Engineer: The target is the bacteriophage CI repressor N-terminal domain-containing protein from Idiomarinaceae.

Target sequence: MSKSKDIGLTIEQVLQYARVASGLTRDVDVANWLGLGKSALNNWRTRGTIPYKTLIPILLEKGISLDWFFASGKHLRVPETLLTHHLGKDLEERSIAYKGEPIQLSKVAETLQYIQAIFARHGVEANEANMQLFLTVYESLSIEPELRAVTLERMAATLEAHSES

Starting minibinder: SKKYRYVIKAVFDTLLEYYLKIKDKPDAERIFEKMKRALRALARLAREFGFDEFDDKIDALFELLSQ

Predicted structure:
Amino acid sequence: MSKSKDIGLTIEQVLQYARVASGLTRDVDVANWLGLGKSALNNWRTRGTIPYKTLIPILLEKGISLDWFFASGKHLRVPETLLTHHLGKDLEERSIAYKGEPIQLSKVAETLQYIQAIFARHGVEANEANMQLFLTVYESLSIEPELRAVTLERMAATLEAHSES
Amino acid sequence: SKKYRYVIKAVFDTLLEYYLKIKDKPDAERIFEKMKRALRALARLAREFGFDEFDDKIDALFELLSQ
Repeated sequence: MSKSKDIGLTIEQVLQYARVASGLTRDVDVANWLGLGKSALNNWRTRGTIPYKTLIPILLEKGISLDWFFASGKHLRVPETLLTHHLGKDLEERSIAYKGEPIQLSKVAETLQYIQAIFARHGVEANEANMQLFLTVYESLSIEPELRAVTLERMAATLEAHSES
Repeated sequence: SKKYRYVIKAVFDTLLEYYLKIKDKPDAERIFEKMKRALRALARLAREFGFDEFDDKIDALFELLSQ
């Protein structure tokens, strides 16, 4: 049986990341840290498939970032539905208790609304690449609001000027 | 694609203009430290897009912000 869904990881890489996350080096110690028997780990190696159904709950329980574990070396994307869906809705009505903690959704929404307003003024498409770029600059200049505002406006004006590409 | 090259240039130019605006002001050094963080982020962005033509300019501005 081939792999069901491939995200570019091998079982060897998964086990390596588990060693990093646990701080343990021997396979038996890592399996014990995961709450698994030795035969379960050997079964994974034999099949060469990643046991996502088993791993995800364990990682969540231990507080290990699924992003770091499964998407290491990739840039995270804000889902388009989060970016566009919340613009016309009552965002403050929903304090989403993600991972059992209150999320500062109003601050996230304010940042996204700010950037979306700039996009709207300049006709910039709210795609993943543009949003990642603007969020990166926003965060890096968060302490200097005047410089941040000028920079983001010029970025949007530049994208507007080169939109045919 | 190519449009992001112009965006990286626009960000760099804005940081340079701001340096020139504030370099003689009394609290400039505090702001320079924050601008260095932005400049490091810009270097990372340029590398991610595969643009290497900004490296010398970024290094030069970083040196100016450090002295």

Analyst: Every structure and binding effect here is computed, not measured.

Engineer: Would Y6F, in the binder's first helix, hurt how it sticks to the target?

Analyst: No, likely no real effect. The modelled pose shifts, but either ring rests against target H162, suggesting the hydroxyl is dispensable. The starting design remains the template, our best so far.

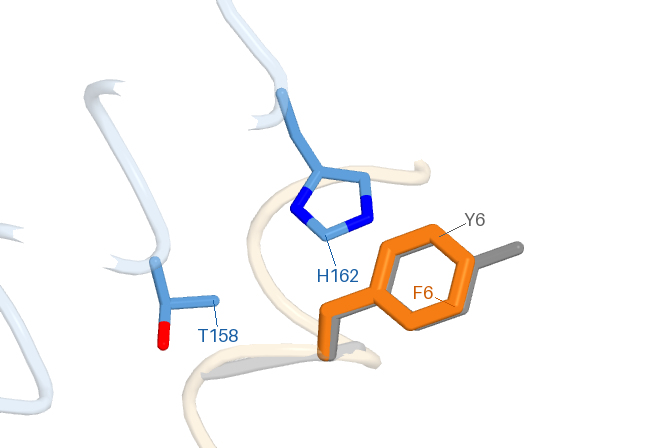
Y6F near target T158 and H162, with the old binder overlaid on the new pose, the old side chain gray, the new orange and target residues blue. The close-ups each come from a single predicted structure, whose polar contacts are dashed; only those that persist from model to model count as bonds in the text.

Engineer: Do Y4W, Y18R and K21S, all in helix 1, make the binder stickier?

Analyst: No, it's predicted to be far less sticky. In the template, Y4 hydrogen-bonds to target N130 and touches L133 and L159, Y18 meets target L147, and K21 pairs with target E146. The mutant has no reliable pose, and no single swap can be blamed.

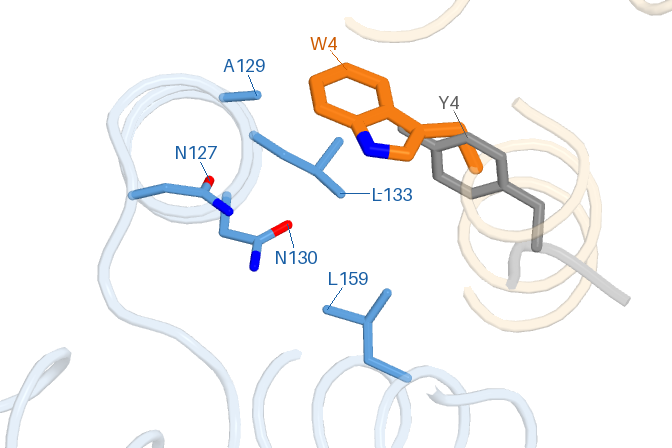
Y4W with target N127, A129, N130, L133 and L159.

Engineer: Is complex formation favoured or disfavoured by K3A, K57M and A60Y?

Analyst: Favoured in the prediction, so this becomes the template. In helix 1, K3 lay against target L159, whereas alanine only grazes L159 and H162. Binder positions 57 and 60, in helix 3, make no lasting target contact before or after. The binder resettles, and its Y4 gains packing against target A129 and hydrogen bonds to the A129 and N130 backbone. A smaller residue 3 may allow that, but the swaps aren't separated.

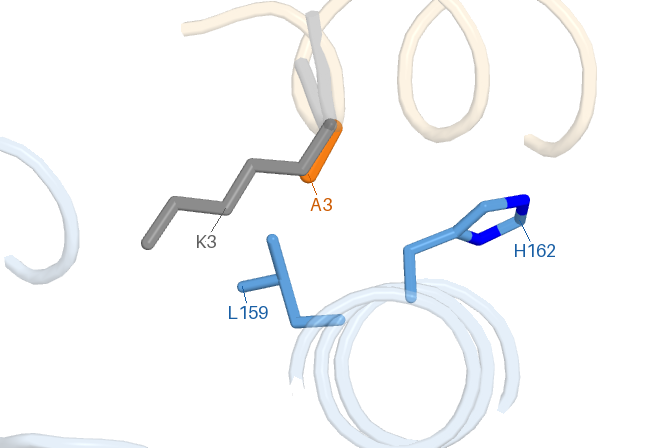
K3A with target L159 and H162.

Engineer: How does a mutant with Y6R, T14Y and R30L fare against the template?

Analyst: It's predicted to fare far worse. In the template's first helix, Y6 touches target H162, while T14 meets target T151 and hydrogen-bonds to R154. R30, in helix 2, just brushes target E144. Tyrosine may crowd the threonine's site, but without a dependable pose the cause stays open.

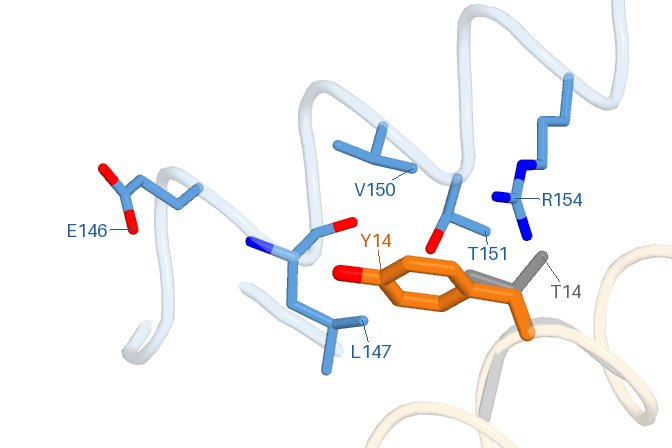
T14Y overlaid on the earlier pose, with target E146, L147, V150, T151 and R154.

Engineer: Would K2E hurt binding?

Analyst: No, no real effect is expected. The pose moves, but neither residue at this end of helix 1 holds on to the target, which may be why reversing the charge is tolerated. The template stays.

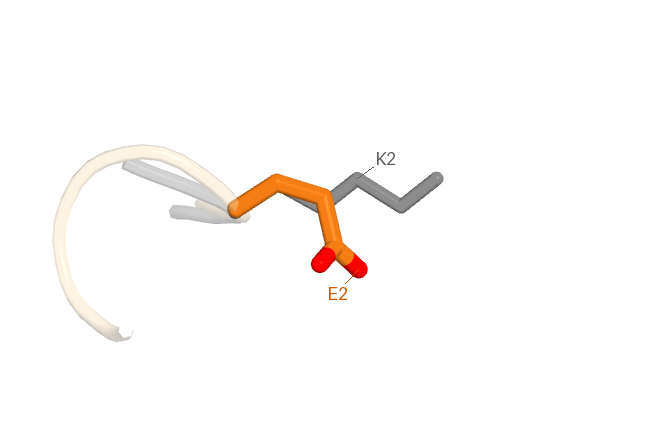
K2E, with no target residue near enough to draw.

Engineer: Do Y4K, Y6F and K34L make the binder stickier?

Analyst: No, far less sticky by prediction, with no trustworthy pose. The template's Y4 hydrogen-bonds to target A129 and N130 and lies against L133 and L159. Its Y6 meets target H162, and K34, in helix 2, meets target I143. Y6F was harmless earlier, so suspicion falls on the other swaps, especially Y4K, which removes a well-connected ring.

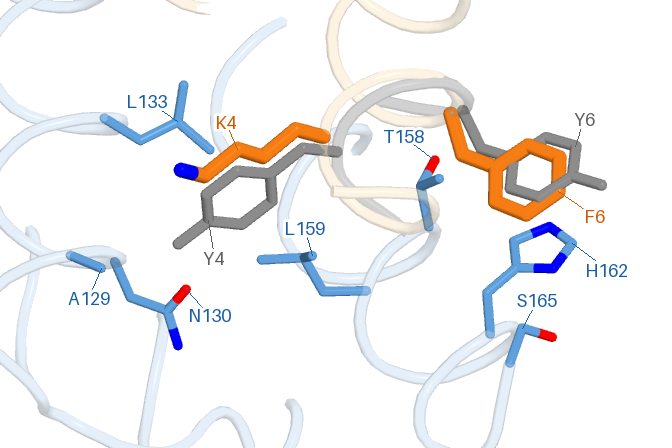
Y4K and Y6F with target A129, N130, L133, T158, L159, H162 and S165.

Engineer: Is complex formation favoured or disfavoured by L20Y?

Analyst: Neither; predicted formation is about the same. This helix 1 position has no steady target contact with either side chain, and the template keeps leucine.

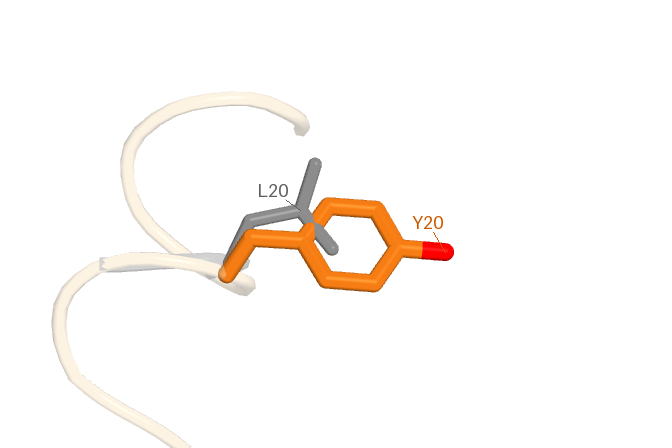
L20Y, with the old binder overlaid on the new pose and no target residue near enough to draw.

Engineer: How does A10V fare against the template?

Analyst: It's predicted to fare better, and is carried forward. Alanine in helix 1 scarcely reaches target T158, while valine, in an adjusted pose, nestles against target R154 and M155. Its extra methyl groups probably fill spare room between the helices.

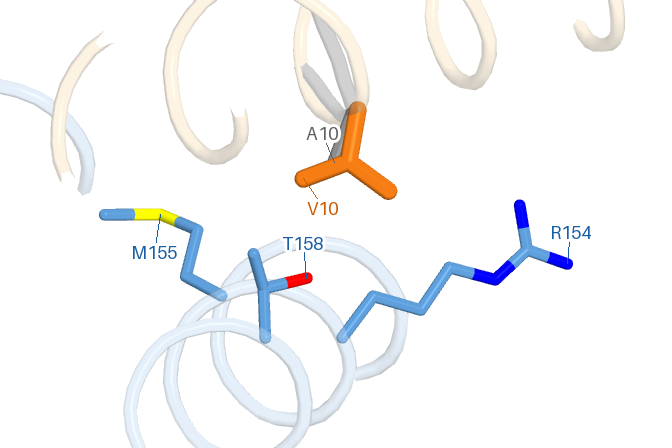
A10V with target R154, M155 and T158, the old binder overlaid on the new pose.

Engineer: Would K21R hurt how the binder sticks?

Analyst: No, the predicted effect is negligible. K21, late in helix 1, has no stable contact in this template. Arginine forms a salt bridge with target E146 as the pose shifts, but water may compete enough to cancel any benefit. Lysine stays.

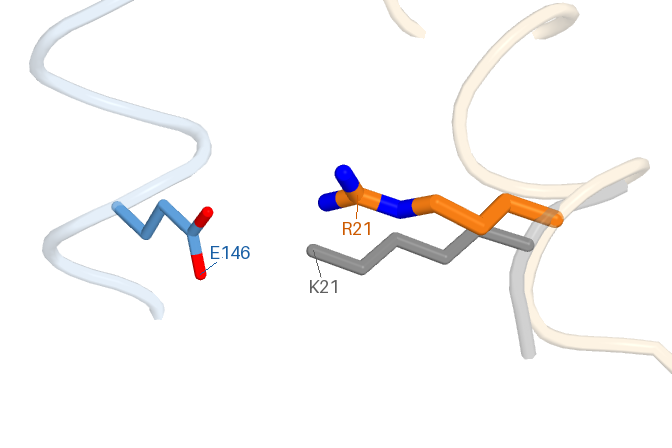
K21R with target E146.

Engineer: Do V11H, E17K and K21R make it stickier?

Analyst: No, it's computed to be far less sticky, and can't be placed confidently. In the template's first helix, V11 sits against target T151 and M155, and E17 forms a salt bridge with target R154. K21R alone was tolerated, so the likely trouble is a larger, polar histidine in valine's place, a lysine facing arginine, or both.

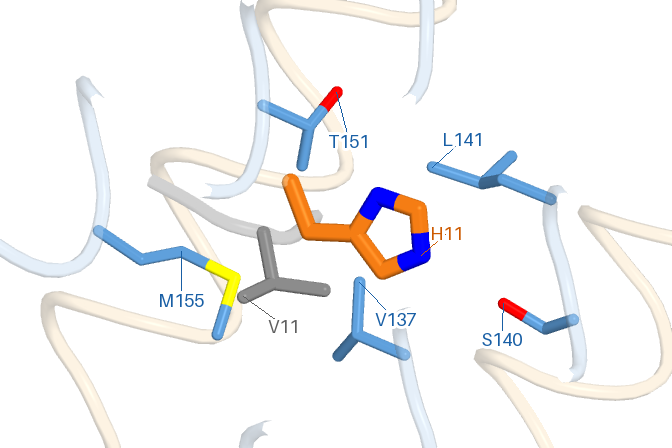
V11H with target V137, S140, L141, T151 and M155.

Engineer: Does E17R favour or disfavour complex formation?

Analyst: Neither, as modelled, so the template stands. The salt bridge to target R154 gives way to packing between like charges. As the binder shifts, its K21 pairs with target E146, L42 reaches target S140, V10 trades target M155 for T158, and L45 leaves target L133. The gains may offset the losses.

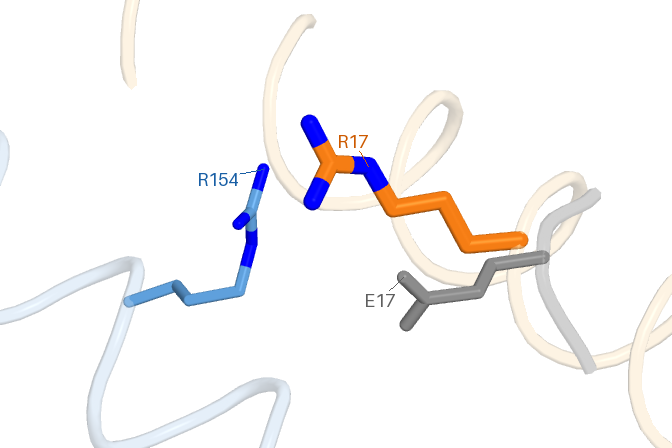
E17R with target R154.

Engineer: Briefly, how does A3L fare?

Analyst: Worse than the template, in the prediction. Leucine presses against target L159 and H162, which alanine only skims, and the pose changes. Extra contact doesn't ensure improvement: since the earlier gain also came with shortening this side chain, bulk here may hinder the seating of helix 1.

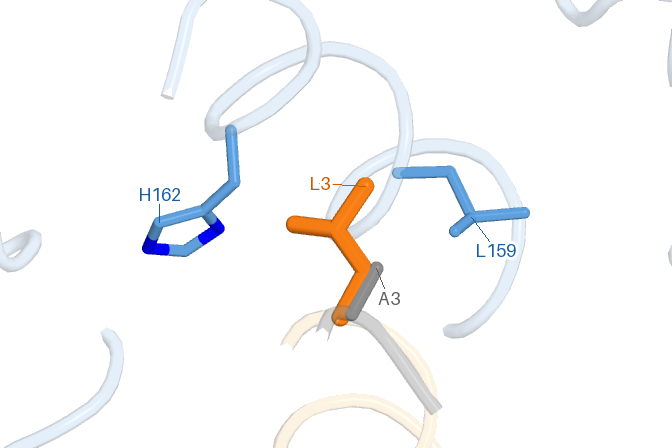
A3L with target L159 and H162, the old binder overlaid on the new pose.

Engineer: Would A38V, in helix 2, hurt binding?

Analyst: No, little change is predicted. Alanine touches target S140 and L141, valine only L141. In the shifted pose, binder V7, V10 and L45 lose target L133, M155 and T136 respectively, while K21 gains a salt bridge to target E146. The contacts don't clearly explain the tie. Alanine stays.

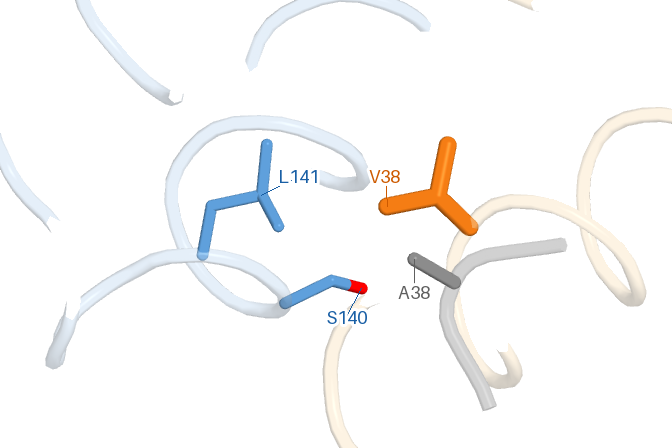
A38V with target S140 and L141.

Engineer: Does Y18F make the binder stickier?

Analyst: No, it's modelled as about equally sticky, and isn't kept. The pose shifts and the hydrogen bond to target E144 disappears, but the ring still covers target L147, suggesting that bond adds little.

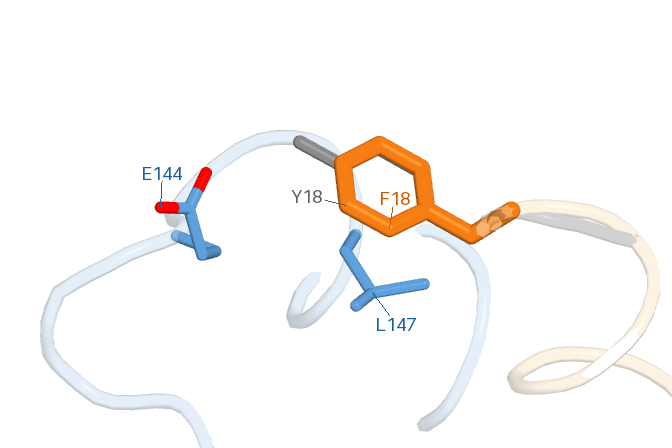
Y18F with target E144 and L147, the old binder overlaid on the new pose.

Engineer: Is complex formation favoured or disfavoured by K21L?

Analyst: Neither, by prediction. Leucine, like lysine, makes no persistent target contact. The binder moves, its V10 exchanging target M155 for T158 and its L42 meeting target S140, with no apparent net gain. The template is unchanged.

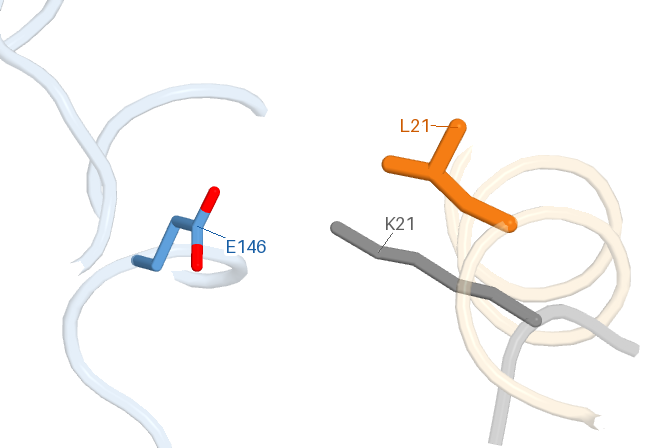
K21L with target E146.

Engineer: How does Y18H compare with the template?

Analyst: It's expected to fare about equally, so tyrosine stays. In a shifted pose, histidine also loses the bond to target E144 and keeps contact with L147. Any of these three rings seems sufficient.

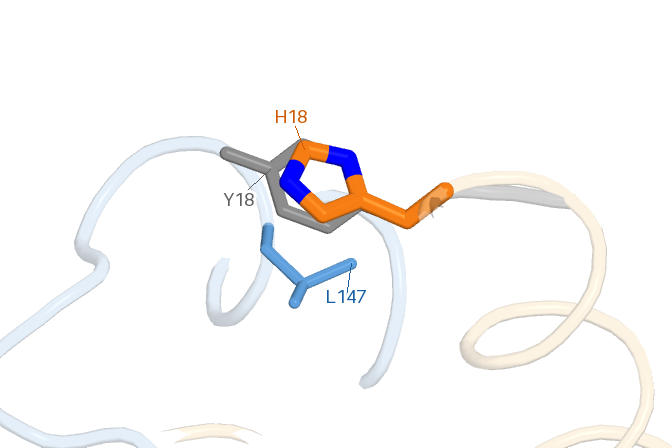
Y18H with target L147, the old binder overlaid on the new pose.

Engineer: Would F49Y, in helix 2, hurt how the binder sticks?

Analyst: No, it's actually predicted to help, and becomes the template. Both rings lean on target L133. The pose adjusts, with binder L42 gaining target S140 and binder L45 losing L133. The added hydroxyl shows no hydrogen bond to the target, so the contacts leave this gain unexplained.

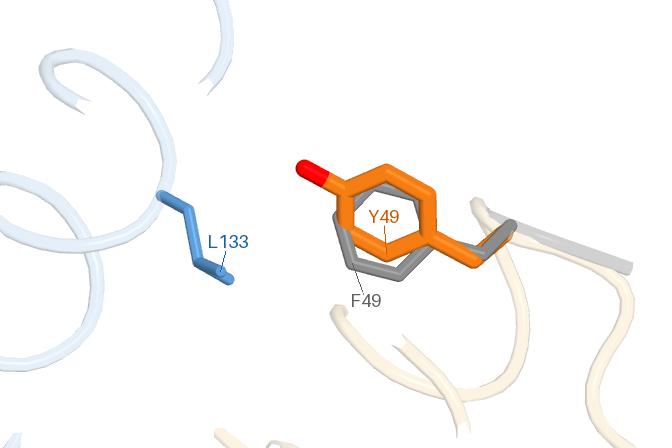
F49Y with target L133, the old binder overlaid on the new pose.

Engineer: Which design is best overall?

Analyst: The one carrying K3A, A10V, F49Y, K57M and A60Y. It's predicted to bind far better than the start, with a confidently modelled interface.

Final sequence: SKAYRYVIKVVFDTLLEYYLKIKDKPDAERIFEKMKRALRALARLAREYGFDEFDDMIDYLFELLSQ

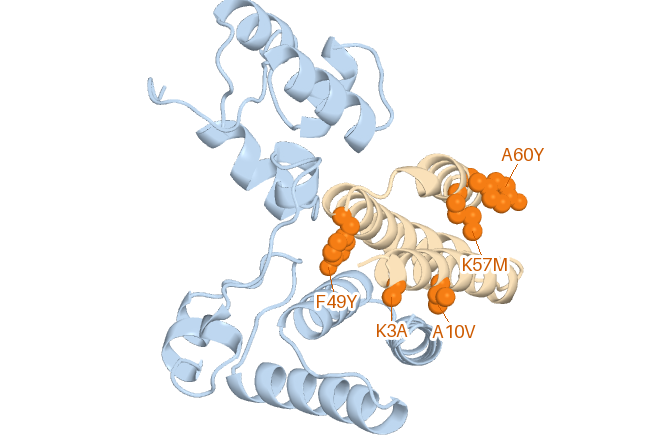
The whole final complex, target pale blue and binder pale orange, with side chains that differ from the start as orange spheres.

Engineer: What does this target want from a binder?

Analyst: The predictions favour a largely nonpolar face across two helices. On helix 1, Y4 combines ring packing with hydrogen bonds to target A129 and N130. Compact valines at 7, 10 and 11 fit along the target helix from T151 to L159, and T14 hydrogen-bonds to target R154. Rings at 6 and 18 cover target H162 and L147, and neither needs its hydroxyl. On helix 2, I31 and K34 meet the target loop at E144 and I143, L42 and L45 cover target V137, S140 and T136, and tyrosine is preferred over phenylalanine at 49, beside target L133.

They also favour alanine over leucine at binder position 3, while salt bridges from 17 and 21 appear optional. Avoid replacing Y4 or putting large residues at 11 and 14, though that caution rests only on mutants with several swaps.